Side-chain chemistry of a nanobody interface with a CRM domain-containing protein

A surface rich in charged side chains is well solvated, and a binder must replace the water it displaces with suitable partners. The CRM domain-containing protein from Methanosarcinales poses this problem at a site where acidic and basic residues mingle with aliphatic ones across helices, a strand and loops.

Target sequence: MNRTTYDLKRDGVHLSPILNVGKSGITDSLVEELLKQLKQNKLVKIKILKSAAVGSTERMALAEELSSRTGTQLVEVRGSNAVLYQKRGRK

Starting nanobody (VHH) sequence: QVQLQESGGGLVQPGGSLRLSCAASGFKFIYVALSWVRQAPGKGLEVVSDIIVYHGETYYADSVRGRFTISRDNAKNTLYLQMNSLKPEDTAVYYCAKGGASVNVDNFPYRGPGTQVTVSS

Predicted structure:
């Protein structure tokens, strides 16, 4: 069942970040851990530290890369946080 | 810039097979999820299958599970969809898409121009 973007944004507000993107950017080990977390929780929040991106353009680019590498929907980028949704389960 | 180019569509009778290819460039092929997405006449986009290229984890829509197989050749930066036991309901334009859906769900901004598959007697 597809949840609406509205529902996803509402639920995402209440999440605590589960991982940080720091000065090393998006590493293979970060993506591996994110994929592991997505098997447990379909909706997750990631904090993008200023050491990784200082402005909104750079934060959006990193959020889009996270979405692309994990095959998730990018729900929202708000402040330093990106919310990702695993709509379809993979084996 | 991201480039995706589908090929291999055509006209086929029910029960037939086709193999779609998608040539990809402008991004690191192993560092993405790639999808086959189709649009039947008068309908919205449907994700048929996708793959996390590096890890090999796959998804299939219920409507195609057991009939379609997604695969890739990392050396050629090419994604494939083997479609067997084709049905008239599979008639659609098939797109290769990079990444997941957009924020508003099934809007795929990084996709190719598509290839037509027509299954008809």
């Amino acid at each position: 069942m597809n949840r609406t973007t509205y529902d996803l944004k509402r639920d995402g507000v209440h999440l605590s970040p589960i991982l940080n993107v720091g000065k090393s950017g998006i590493t293979d080990s970060l993506v591996e851990e994110l994929l592991k977390q997505l098997k447990q929780n379909k909706l997750v929040k990631i904090k993008i530290l200023k050491s990784a991106a200082v402005g909104s353009t750079e934060r959006m680019a990193l959020a889009e890369e996270l979405s692309s590498r994990t095959g998730t929907q990018l729900v929202e980028v708000r402040g330093s946080n990106a919310v990702l949704y695993q709509k379809r389960g993979r084996k | 810039q991201v480039q995706l180019q589908e090929s291999g569509g055509g006209l086929v009778q029910p029960g037939g097979s086709l193999r779609l290819s998608c040539a990809a460039s402008g991004f690191k092929f192993i560092y993405v999820a790639l999808s086959w997405v189709r649009q039947a006449p008068g309908k919205g986009l449907e994700v048929v299958s996708d793959i996390i290229v590096y890890h090999g984890e796959t998804y299939y829509a219920d409507s195609v599970r057991g009939r379609f197989t997604i695969s890739r050749d990392n050396a050629k930066n090419t994604l494939y969809l083997q479609m067997n036991s084709l049905k008239p309901e599979d008639t659609a334009v098939y797109y290769c898409a990079k990444g997941g859906a957009s924020v508003n769900v099934d809007n795929f901004p990084y996709r190719g121009p598509g290839t037509q598959v027509t299954v008809s007697s």

Residues are numbered sequentially along each chain, without an antibody numbering scheme. All structures and effects on binding are a prediction model's estimates, presumably reasonable but not measured.

In the starting design, binder CDR1 lies against target Asp28, Ser68 and Arg69, while CDR2 meets target Leu35, Lys39 and the basic C-terminal tail.

The first variant, Val105Pro, is predicted to be a worse binder. Val105, in binder CDR3, has no stable target contact, and the variant cannot be placed reliably, so contacts do not explain the loss. Proline may restrict the loop's backbone unfavorably.

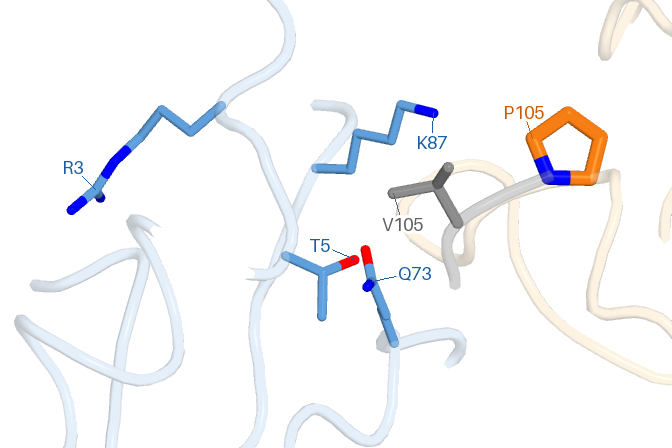
Val105Pro overlaid on the earlier pose, with the old side chain gray, the new one orange, and target Arg3, Thr5, Gln73 and Lys87 blue. In every panel, a dashed line is a polar contact in that particular model; a bond that most other predictions lack is treated as absent in the text.

Relative to the starting design, Val103Asp greatly weakens the predicted association. This CDR3 valine only grazes target Gln73, and with aspartate no dependable binding mode emerges. A carboxylate may be too costly to desolvate here.

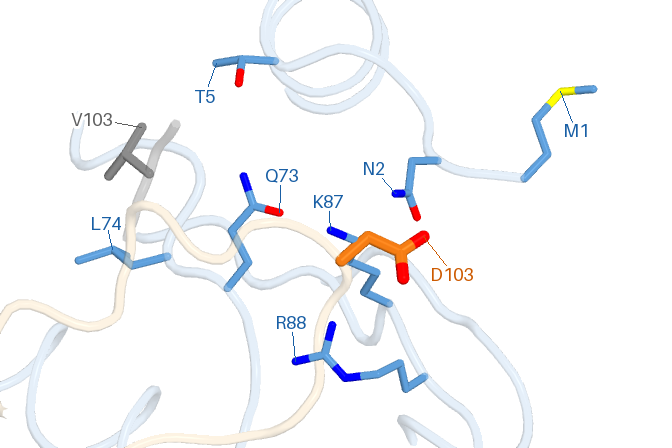
Val103Asp overlaid on the earlier pose, near target Thr5, Gln73, Leu74 and Arg88.

Variant 3, Tyr31Arg with Thr58Glu: predicted binding holds about steady, and neither mutation is kept. Binder Tyr31 rests against target Asp28 and Arg69. Arginine forms a salt bridge with the former but lies against the like-charged latter, so attraction and repulsion may cancel. Binder residue 58 retains its backbone hydrogen bond to target Lys91, which needs no particular side chain.

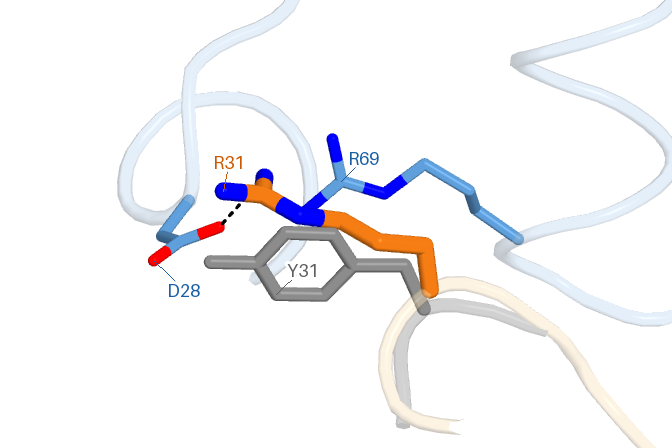
Tyr31Arg with target Asp28 and Arg69.

The modelled interaction between the target and the Ala33His variant suffers. In CDR1, Ala33 makes a backbone-to-backbone hydrogen bond with target Ser68, whereas the variant's placement is uncertain. So close an approach of the main chains probably leaves little room for an imidazole.

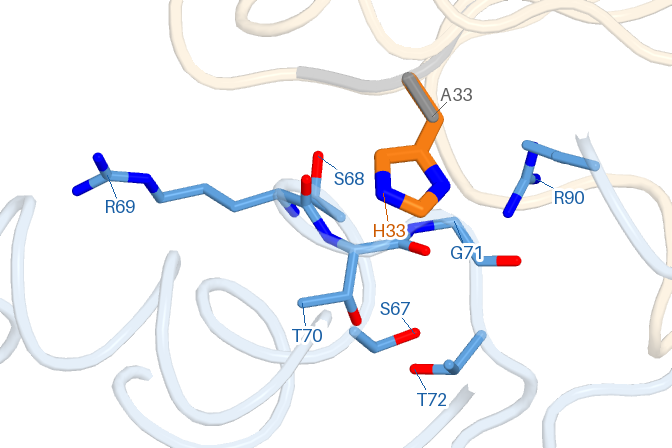
Ala33His overlaid on the earlier pose, with target Ser67 through Thr72 and Arg90.

Tyr31Trp is a predicted loss for binding. The tyrosine's packing against target Asp28 and Arg69 gives way to a poorly defined complex. Aromatic character alone seems insufficient, perhaps because the broader indole fits badly.

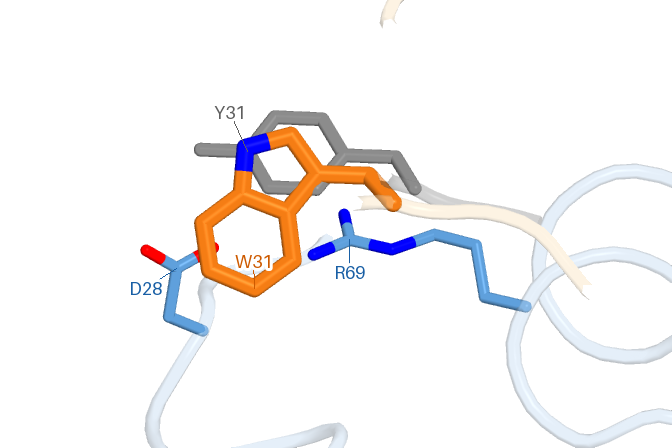
Tyr31Trp with target Asp28 and Arg69.

The computed grip of the Asp50Asn variant loosens sharply. Asp50, in CDR2, forms a salt bridge with target Arg90, and the variant finds no convincing orientation. Since asparagine is similar in size but neutral, the charge is probably what matters.

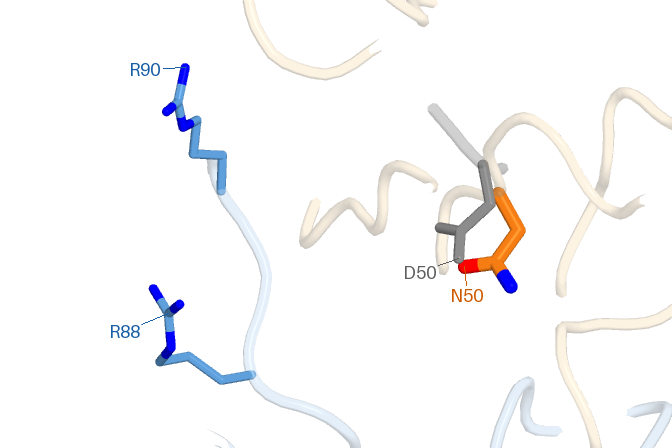
Asp50Asn with target Arg88 and Arg90.

Val105Ile with Asp106Ile gives a worse predicted binder. Neither original CDR3 residue contacts the target consistently, and the variant's position is unresolved. The contacts offer no explanation, and neither mutation can be singled out.

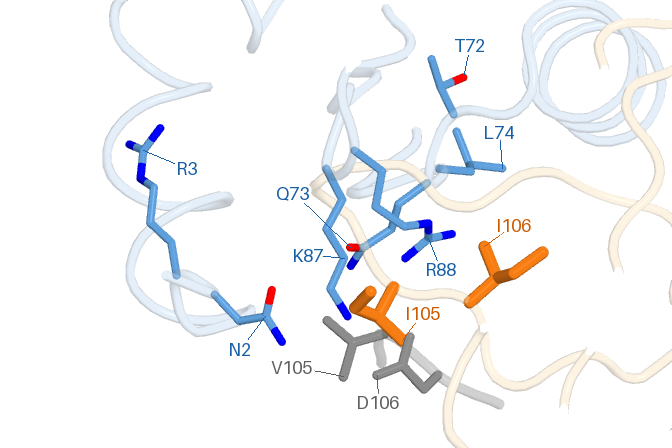
Val105Ile and Asp106Ile overlaid on the earlier pose, near target Arg3, Gln73, Lys87 and Arg88.

Relative to the starting design, Ile52Thr leaves the predicted association about the same and is not kept. The CDR2 isoleucine contacts target Leu35 and Arg90, while the smaller threonine retains only Arg90. The binder also shifts, which may compensate for the lost packing.

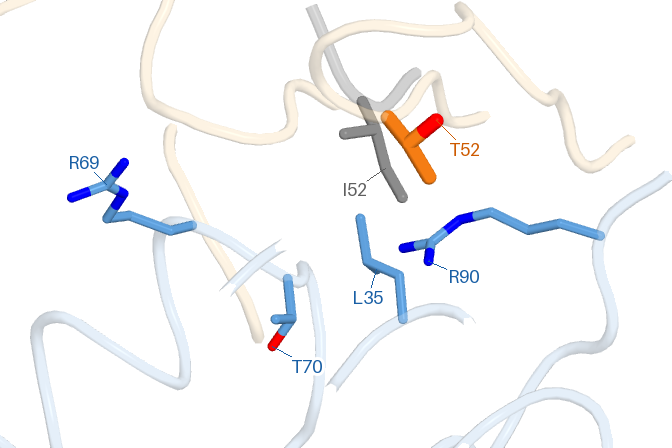
Ile52Thr with target Leu35, Arg69, Thr70 and Arg90.

Variant 9, Tyr31Phe with Asp50Tyr: predicted binding deteriorates greatly. The mutations remove the hydroxyl from the ring beside target Asp28 and Arg69 and replace the acidic partner of target Arg90 with a bulky neutral group. No reliable complex results. Given Asp50Asn, the lost charge could suffice as a cause, although phenylalanine is not tested alone.

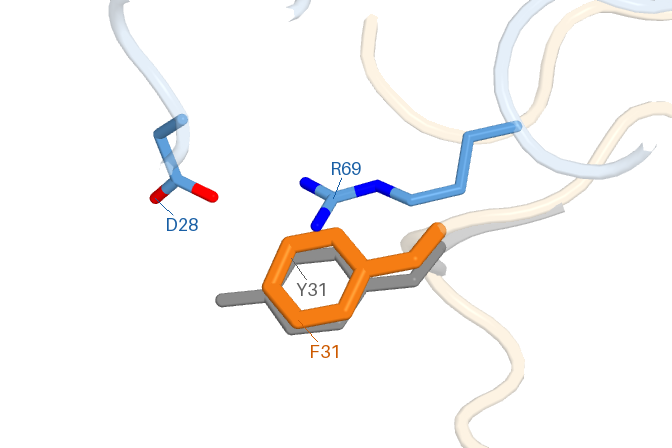
Tyr31Phe overlaid on the earlier pose, with target Asp28 and Arg69.

With Val32Tyr and Ala101Gly, the modelled interaction benefits greatly, and this variant becomes the best design so far. Where binder Val32 merely brushes target Ser68 and Arg69, tyrosine packs against both and against Glu65, to which it also hydrogen bonds. Its ring and polar tip appear well suited to this charged helix. In CDR3, Ala101 lightly touches target Thr72, and glycine similarly skims Thr72 and Gln73.

Elsewhere, binder His55 gains a hydrogen bond to target Glu32, binder Tyr59 reaches target Gly89, and the backbone of binder Gly100 bonds to target Gln73. The new glycine may let CDR3 settle closer, but the two mutations' contributions cannot be separated.

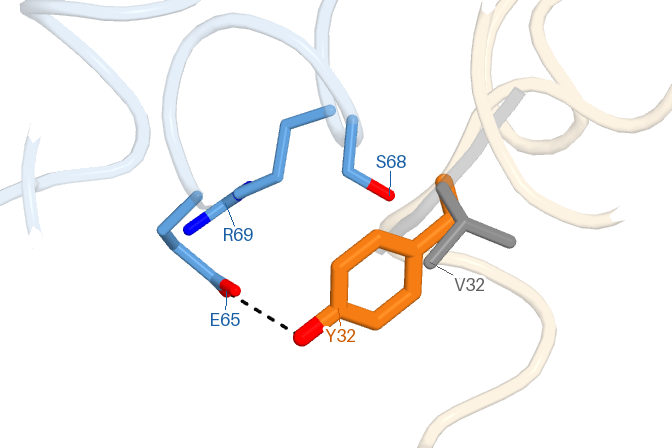
Val32Tyr with target Glu65, Ser68 and Arg69.

Tyr54Leu is a predicted gain for binding and is added to the best design so far. Both side chains make only marginal contact with target Glu32 from CDR2, and binder Tyr59 loses its packing against target Gly89. These contacts do not account for the improvement.

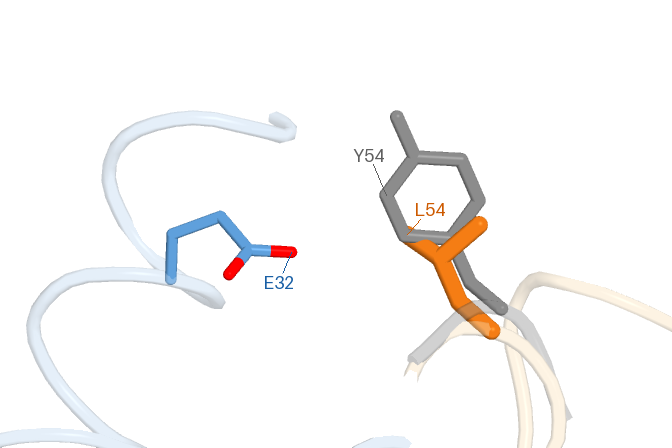
Tyr54Leu with target Glu32.

With His55Asn and Lys98Tyr, the computed grip loosens, and both are set aside. Binder His55 lies against target Glu32 and hydrogen bonds to it, whereas asparagine only grazes target Leu35. In CDR3, tyrosine gives up the faint contact of Lys98 with target Ser68. Losing the histidine's interactions is a plausible cause, though it is not isolated.

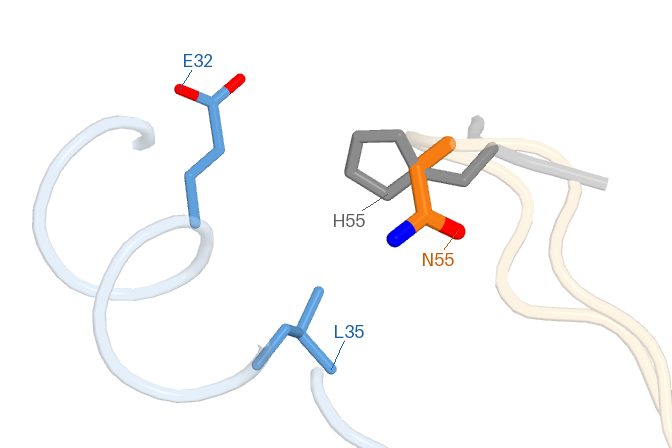
His55Asn with target Glu32 and Leu35.

Gly100Tyr brings essentially no change in predicted binding and is not kept. The CDR3 glycine's backbone hydrogen bonds to target Gln73 and Arg88 are exchanged for packing against target Gly71. Binder Val103 gains a backbone hydrogen bond with target Leu74, while binder Asp50 loses a salt bridge it has by now formed with target Arg88. Gains and losses appear to balance.

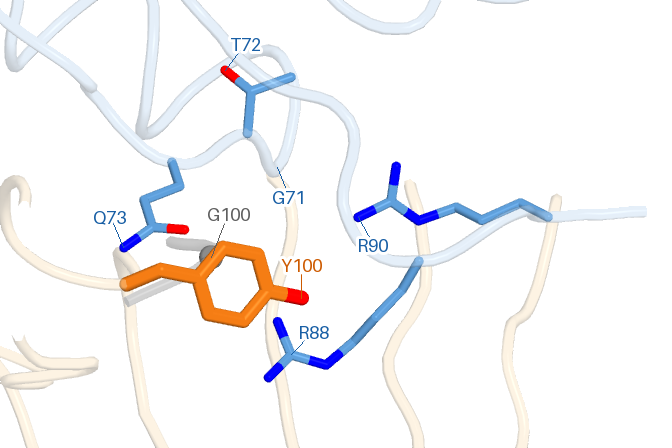
Gly100Tyr with target Gly71, Thr72, Gln73, Arg88 and Arg90.

Relative to the best design so far, Gly100Ser with Val103Thr weakens the predicted association. Serine lacks the glycine's backbone bonds and just touches target Ser68. Binder Val103, now nestled against target Thr5, Leu8, Gln73 and Val75, becomes a threonine resting on Leu74, and binder Val105 picks up Gln73. A hydroxyl may suit that partly aliphatic patch poorly, but either mutation could be responsible.

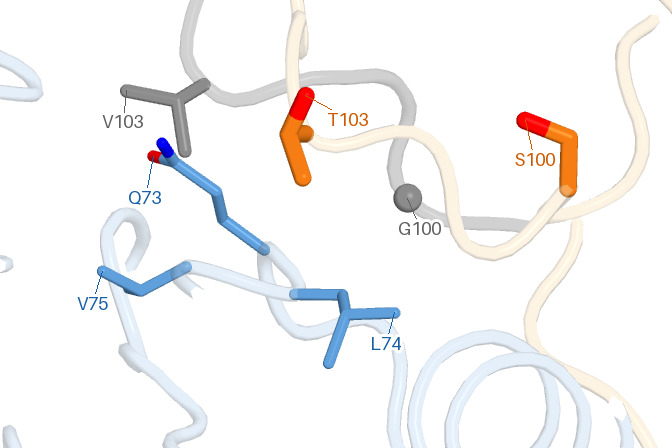
Val103Thr and Gly100Ser with target Gln73, Leu74 and Val75, the old binder overlaid on the new pose.

Variant 15, Asp50Asn in the current background: predicted binding deteriorates greatly. Salt bridges to target Arg88 and Arg90 are reduced to a hydrogen bond with Arg90, and the binder shifts. Binder Val47 and His55 lose their packing against target Arg88 and Glu32, respectively, and binder Gly100 loses its bond to target Gln73. New contacts from binder Glu57 and Tyr59 to target Arg90 and Lys87 do not compensate. The charge seems to hold the wider interface in register.

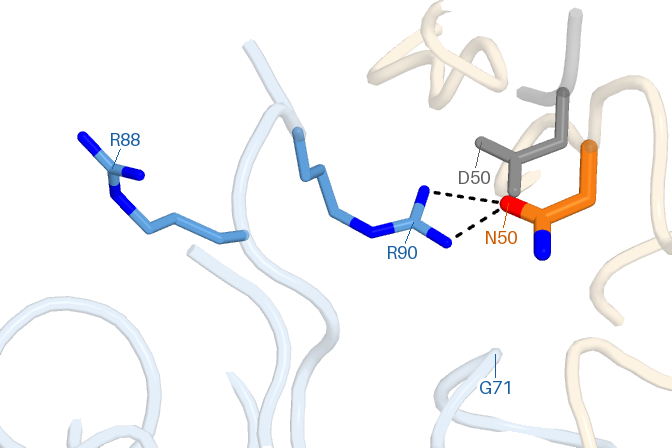
Asp50Asn with target Gly71, Arg88 and Arg90.

The modelled interaction between the target and the Ile52Tyr variant suffers. Isoleucine fits among target Leu35, Thr70 and Arg90, but tyrosine keeps only Leu35. Binder Tyr31 gains a hydrogen bond to target Asp28, while binder Ala33 loses its backbone bond to target Ser68. Since threonine was tolerated in the starting design, excess bulk is the likely problem.

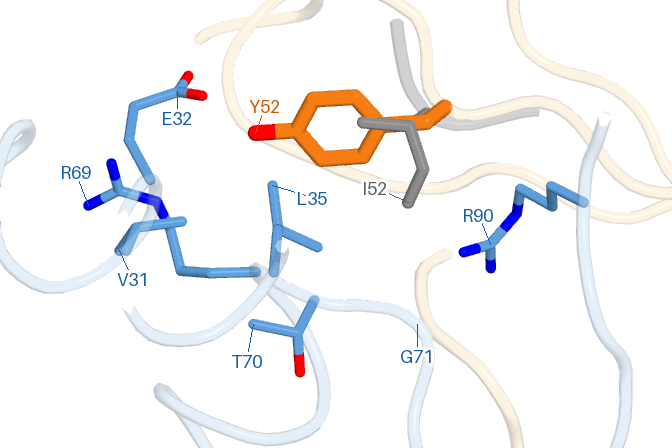
Ile52Tyr with target Glu32, Leu35, Thr70 and Arg90.

The best design overall carries Val32Tyr, Tyr54Leu and Ala101Gly. It is predicted to bind far better than the starting design, with a confidently modelled interface.

Final sequence: QVQLQESGGGLVQPGGSLRLSCAASGFKFIYYALSWVRQAPGKGLEVVSDIIVLHGETYYADSVRGRFTISRDNAKNTLYLQMNSLKPEDTAVYYCAKGGGSVNVDNFPYRGPGTQVTVSS

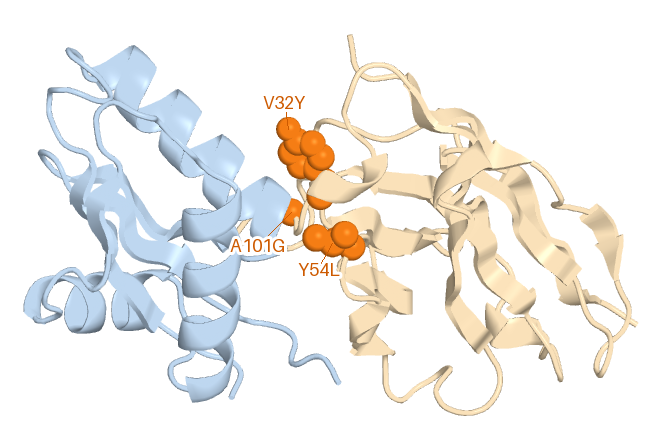
The final complex, with the target pale blue, the binder pale orange, and side chains that differ from the start as orange spheres.

The predictions most clearly favor a negative charge at binder position 50, facing target Arg88 and Arg90. They also favor tyrosine at 32 against the target helix bearing Glu65, together with glycine at 101, and leucine over tyrosine at 54 for reasons that remain unclear. The preferred binder keeps a small residue at 33, a compact branched one at 52, histidine at 55 beside target Glu32, and a nonpolar side chain at 103 against target Leu8 and Val75, although the evidence at 55 and some of that at 103 comes from paired mutations. Changes to avoid are neutralizing Asp50, adding large rings at 33 or 52, and introducing tryptophan at 31, aspartate at 103 or proline at 105.